Researcher: The surface to be covered is a mostly helical patch on the ribonuclease VapC from Halobacteria, where glutamates lie beside hydrophobic side chains. The binder is a nanobody.

The target sequence is: MLLDTSFLIDLMNGEEGAVEKARELEADLVQQRLSAMTLFELYYGIARASRSAEERETVESVLASKPIHPADTAVMRKAGRLSGELANDGTPVGDVIIAATAQVVDEPVLTRNESDFDRLGVDIESY

The starting nanobody is: QVQLVESGGGMVQPGGSLRLSCAASGFFFSLAHMSWVRRAPGKGPEWVSTISNKGGYTSYADSVKGRFTISRDNAKNTLYLQMNSLKPEDTALYYCARQGFFGGPGEYTHWGQGTQVTVSS

Co-folded model of the target and the binder:
Amino acid sequence: MLLDTSFLIDLMNGEEGAVEKARELEADLVQQRLSAMTLFELYYGIARASRSAEERETVESVLASKPIHPADTAVMRKAGRLSGELANDGTPVGDVIIAATAQVVDEPVLTRNESDFDRLGVDIESY
Amino acid sequence: QVQLVESGGGMVQPGGSLRLSCAASGFFFSLAHMSWVRRAPGKGPEWVSTISNKGGYTSYADSVKGRFTISRDNAKNTLYLQMNSLKPEDTALYYCARQGFFGGPGEYTHWGQGTQVTVSS
């Protein structure tokens, strides 16, 4: 399962749907994987936060148990092709990189925003 | 569902001490920044103290620095506030609050029902 950045933020905010889904994944021993793009987005948010040291502590707690797939050559080739095919769509590059990572690792994207990923050709898991 | 249940309030004389507890459930407590917020009679909410998810960072309102100590036990899903050298101005309903991630100061996602602290002769 490749986790979208929004899922981690909802989890860290204690949103009921995210908490319930995280417990389900743990009970079923489902691998929880991250895109390197999620790391970028979380550390971007930390740098803008008024309580950056505290926010970093929480982010690092969430990241400690989750493998991060690198934005390597395979990911970036897929992201470039997908973004180019959707050039008139306005899809954020971050979502394209997450979708490309999910294709490389052959895993669904866990997100609350199905519409953000519908057009990116990946399997979607919602919560 | 998220639940925050405060306890340990009561009546105490000036100079006395109390220890408040907050039992948390329905979320991953060890991922949450937690705060104590109080509401004195006729006043709005006043932030008291905050502790980071692993306890690495703590902060206090100037009015309570050196007298109050925030702590947490993540194994027991419990937040604490040790209150020493209590003053009549500390009389308030004390709330346990879960702080929003990437939210601004004073943005809380969930609140408990509160526990009353009364400091009087």

How do they meet?

Modeller: Every structure and binding outcome here is computed, with nothing measured. Numbering runs sequentially along each chain, without an antibody scheme. The binder's CDR1 loop reaches the target's Leu11, Val19 and Val62, CDR2 lies along Glu54, Glu57 and Thr58, and CDR3 meets Met12, Asn13 and Glu55. Each variant is made from the best design so far, the incumbent, and compared with it.

Researcher: What does R98Y do in CDR3?

Modeller: It is predicted to weaken binding. The binder's Arg98 hydrogen-bonds to the backbone of target Met12 and Asn13 and rests against Asn13. Tyrosine probably cannot reproduce those bonds, though the variant has no reliable placement to inspect.

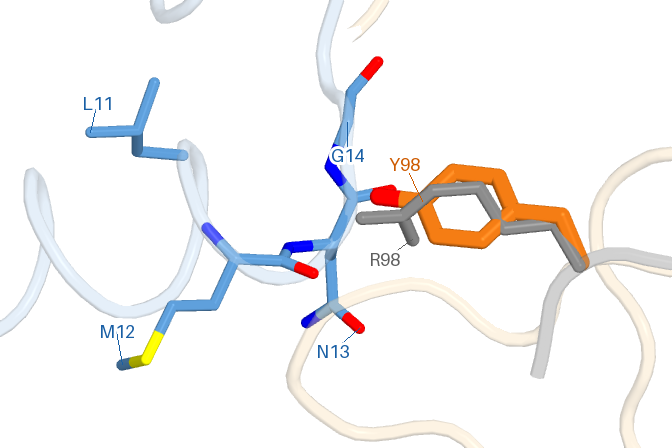
R98Y laid onto the earlier design's pose, with the old side chain gray, the new one orange and target Leu11 through Gly14 blue. The close-ups each come from a single predicted structure, whose polar contacts are dashed; the description keeps to bonds found in a majority of the models.

Researcher: And F101Y, in the same loop?

Modeller: That scores below the incumbent. The binder's Phe101 nestles among target Met12, Glu55, Thr58 and Val59. The tyrosine's position is uncertain, but its added hydroxyl may be costly to bury there.

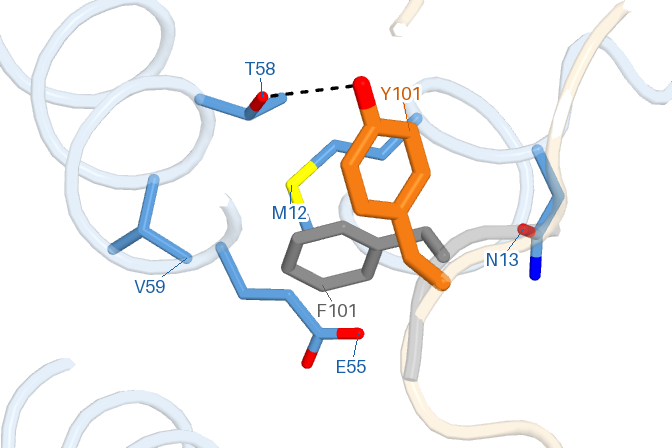
F101Y with target Met12, Asn13, Glu55, Thr58 and Val59.

Researcher: What about H110R, further along CDR3?

Modeller: It is expected to be a weaker binder, so the starting design stays. The binder's His110 only grazes target Asn13 and Gly14, and the variant cannot be placed with confidence. These contacts do not explain the loss.

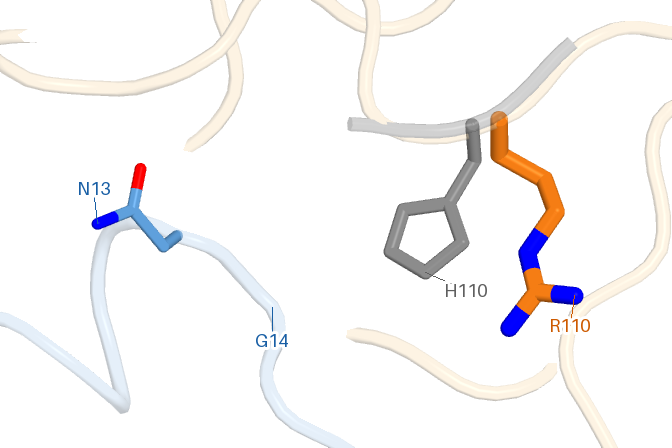
H110R beside target Asn13 and Gly14.

Researcher: How does F101I fare?

Modeller: It is predicted to improve binding and becomes the incumbent. Ile101 keeps the packing against target Met12, Glu55 and Thr58, and the backbone hydrogen bond to Asn13. Contact with target Val59 passes to the binder's Phe102, while the binder's Gly103 loses its backbone bond to target Arg51. Taken with the tyrosine result, this suggests that a smaller, nonpolar side chain fits better.

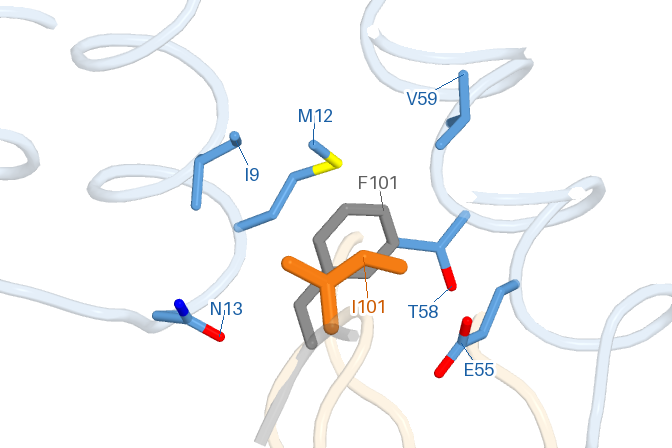
F101I among target Ile9, Met12, Asn13, Glu55, Thr58 and Val59.

Researcher: What happens with Y57T in CDR2?

Modeller: The replacement is predicted to impair binding. The binder's Tyr57 lies across target Ala53, Glu54 and Glu57, whereas threonine reaches only Glu54. The binder's Phe102 also loses target Val59. A broad ring probably covers this helix better than a short side chain can.

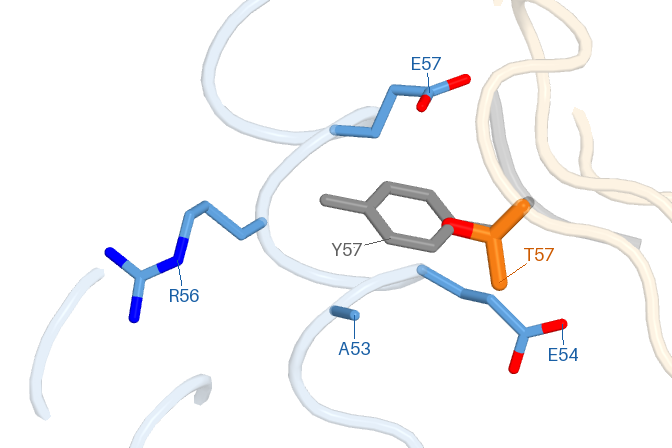
Y57T with target Ala53, Glu54, Arg56 and Glu57.

Researcher: And S52R, also in CDR2?

Modeller: It scores far below the incumbent. The binder's Ser52 sits against target Glu54 and hydrogen-bonds to Glu57. Arginine would complement their charge, but there may be no room for it. That is an inference, since no dependable pose emerges.

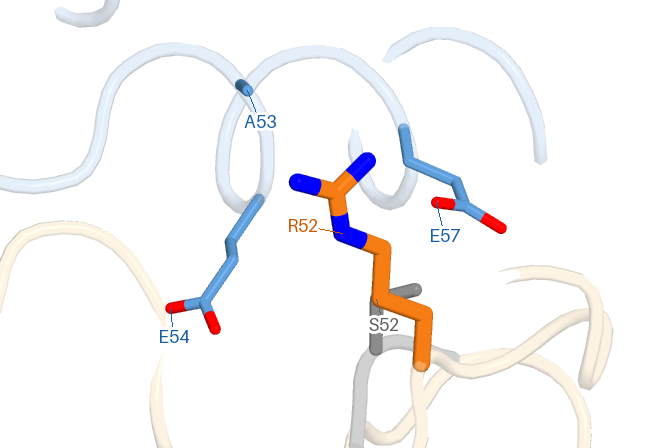
S52R near target Ala53, Glu54 and Glu57.

Researcher: What of N53R, next door?

Modeller: This variant is expected to be a much weaker binder. The binder's Asn53 lies against target Glu57 and Thr58, bonds to Glu57 through its backbone, and also hydrogen-bonds to Thr58 and Ser61. The variant's arrangement is unresolved, but a long arginine plausibly disrupts that close polar network.

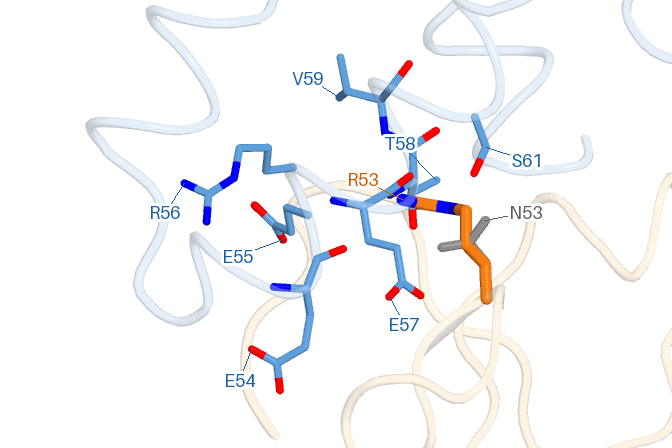
N53R laid onto the earlier design's pose, with target residues including Glu57, Thr58 and Ser61.

Researcher: How does N53S compare?

Modeller: It scores about level with the incumbent, which stays. Ser53 keeps the backbone bond to target Glu57 and hydrogen-bonds to Glu57 and Thr58, while giving up asparagine's packing and its bond to Ser61. Contacts shift elsewhere too, with the binder's His33 losing its bond to target Thr58. A small polar residue seems sufficient here.

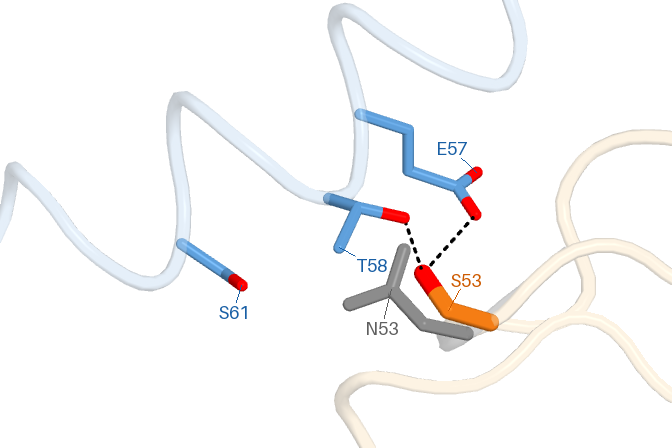
N53S with target Glu57, Thr58 and Ser61.

Researcher: What do T50G and S52H do together in CDR2?

Modeller: The pair is predicted to weaken binding greatly. The binder's Thr50 only brushes target Arg51, while Ser52 fits against target Glu54 and Glu57, and the variant gives no trustworthy pose. Crowding by histidine would agree with S52R, but neither replacement can be blamed alone.

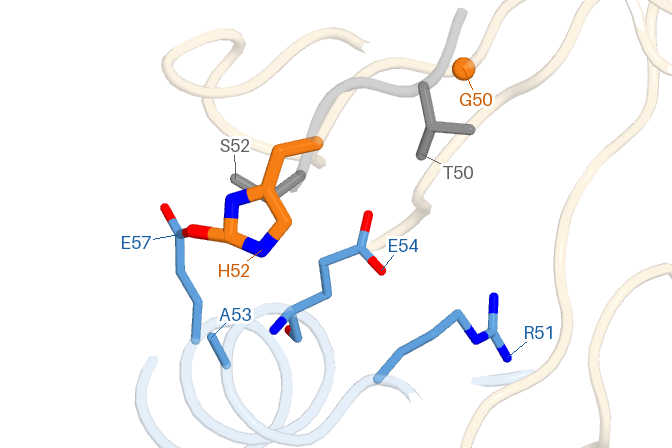
T50G and S52H with target Arg51, Ala53, Glu54 and Glu57.

Researcher: And K54L in CDR2 with G100A in CDR3?

Modeller: Together they score above the incumbent, and both are carried forward. Like lysine, Leu54 lies against target Glu57 and bonds to it through the backbone. Like glycine, Ala100 only skims target Asn13 and Glu55. The unchanged contacts neither explain the gain nor show which replacement supplies it.

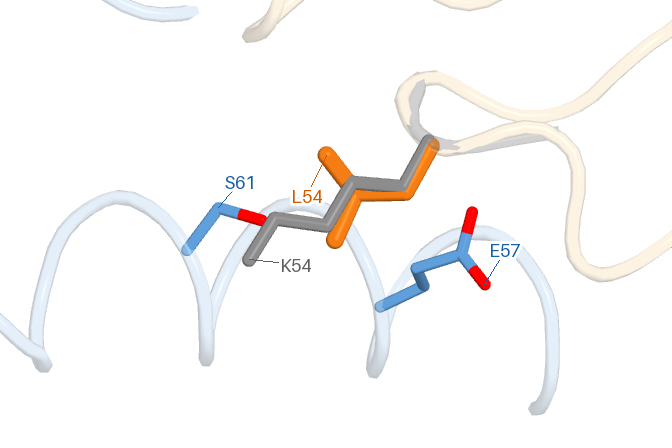
K54L beside target Glu57 and Ser61.

Researcher: What is the effect of G55P in CDR2?

Modeller: It is predicted to impair binding. Either residue makes only marginal contact with target Glu57, but the binder's Leu31 loses its packing against target Leu11. Proline restricts the backbone, so it may disturb a turn that glycine permits.

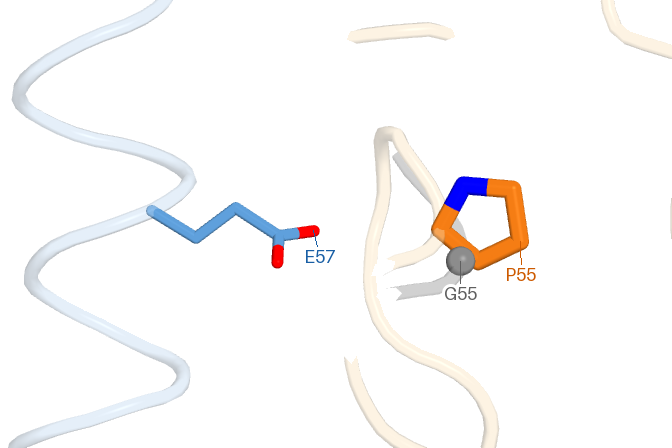
G55P near target Glu57.

Researcher: How about A100K in CDR3?

Modeller: That is predicted to strengthen binding and is kept. Lys100 remains at the fringe of target Asn13 and Glu55 and now grazes Arg51, while the binder's His33 gains a hydrogen bond to target Glu55. A positive charge may suit this acidic neighbourhood, although the lysine shows no direct salt bridge.

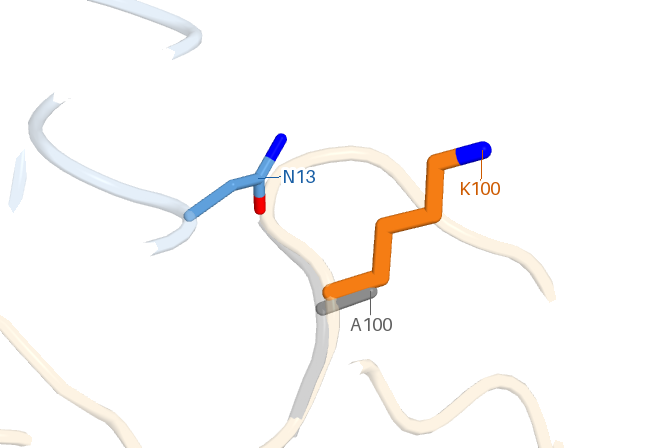
A100K beside target Asn13.

Researcher: What does F28P do in CDR1?

Modeller: The variant scores below the incumbent. The binder's Phe28 spreads over target Leu11, Val19, Ala22, Arg23 and Glu26, and proline retains only Val19. Losing that largely nonpolar coverage is the likely cost.

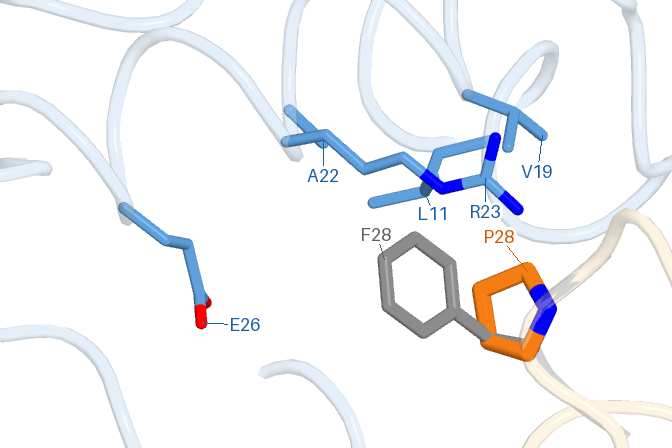
F28P with target Leu11, Val19, Ala22, Arg23 and Glu26.

Researcher: And H33I, in that same loop?

Modeller: It is expected to be a stronger binder and takes over as incumbent. His33 hydrogen-bonds to target Glu55, Thr58 and the backbone of Glu54, whereas Ile33 simply packs against Glu54 and Glu55. The binder's Leu31 gains a backbone bond to target Thr58, and its Thr50 now touches and hydrogen-bonds to target Arg51. In exchange, Leu31 loses target Leu11 and the binder's Tyr57 loses target Glu57. Isoleucine may let its neighbours settle more favourably, outweighing the lost bonds.

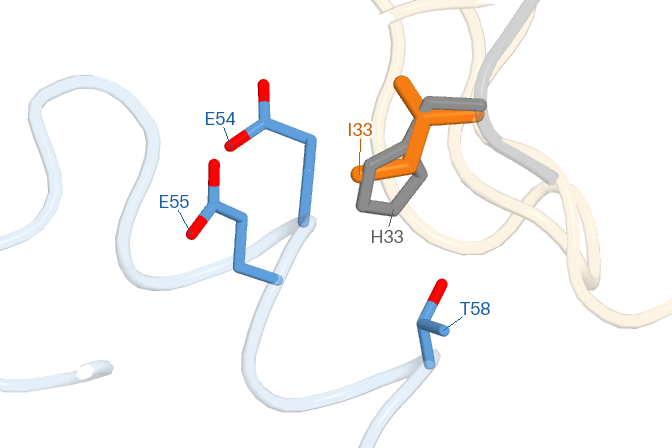
H33I with target Glu54, Glu55 and Thr58.

Researcher: Where does G56N, in CDR2, stand?

Modeller: Predicted binding is essentially unchanged, so glycine stays. Gly56 bonds to target Glu57 through its backbone. Asparagine substitutes a side-chain bond and some packing, and the binder's Tyr57 regains contact with that glutamate. The trade appears to be even.

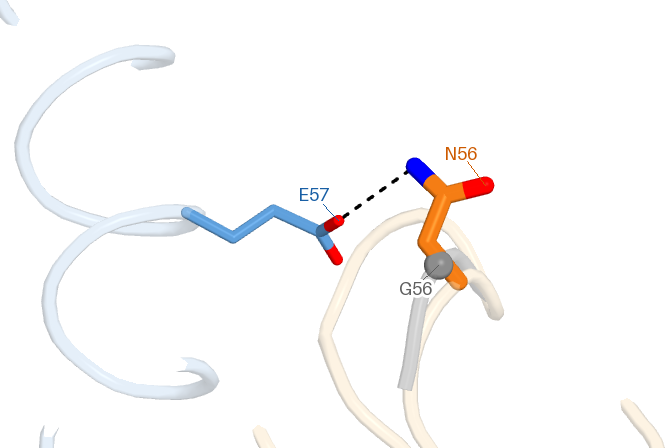
G56N beside target Glu57.

Researcher: What about L31D in CDR1?

Modeller: It is predicted to impair binding severely. The binder's Leu31 rests on target Ser61 and Val62 and makes a backbone bond to Thr58. Aspartate keeps only Val62. The binder's Thr50 also loses its bond to target Arg51, though Tyr57 regains target Glu57. A carboxylate is probably unwelcome against a valine on an already acidic helix.

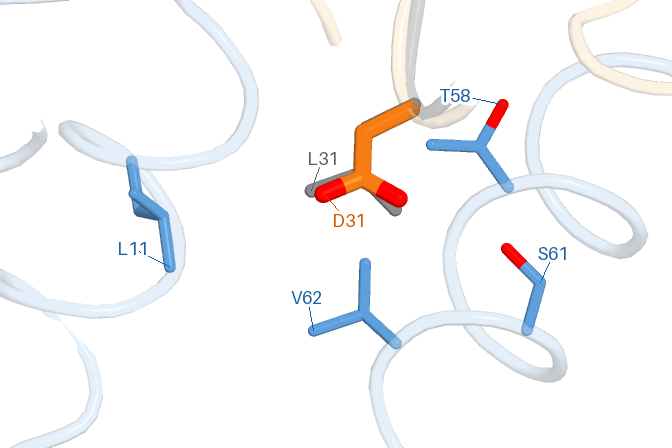
L31D with target Leu11, Thr58, Ser61 and Val62.

Researcher: Which design ranks highest overall?

Modeller: The one carrying H33I, K54L, G100K and F101I, which scores far above the start and has a confidently predicted interface.

Its sequence is: QVQLVESGGGMVQPGGSLRLSCAASGFFFSLAIMSWVRRAPGKGPEWVSTISNLGGYTSYADSVKGRFTISRDNAKNTLYLQMNSLKPEDTALYYCARQKIFGGPGEYTHWGQGTQVTVSS

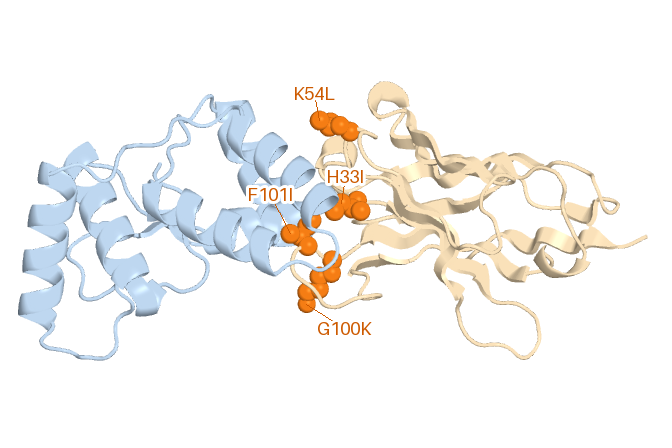
The whole final complex, with the target pale blue, the binder pale orange and the side chains that differ from the start as orange spheres.

Researcher: What does this target want from a binder?

Modeller: The predictions favour hydrophobic packing around a compact polar centre. In CDR1, that means an aromatic Phe28 over target Leu11, Val19 and Ala22, a nonpolar Leu31 by target Val62, and Ile33 against target Glu54 and Glu55. In CDR3, it means an aliphatic Ile101 against target Met12 and Thr58, with Arg98 bonding to the backbone of target Met12 and Asn13. The binder's Phe102 covers target Ile9, Leu42, Gly45 and Ile46, though no variant tests it.

The polar centre is in CDR2, where small hydrogen-bonding residues are favoured facing target Glu57 and Thr58: serine at 52, and asparagine or serine at 53. Beside them, the binder does better with a flexible Gly55 and a broad Tyr57. Lysine is favoured at the peripheral position 100, while Leu54 is supported only as part of a pair.

The predictions argue against bulky residues at binder positions 52 and 53, aspartate at 31, proline at 28 or 55, tyrosine at 98 or 101, threonine at 57 and arginine at 110. Although the surface is acidic, added positive charge seems to help only where it leaves the close fit undisturbed.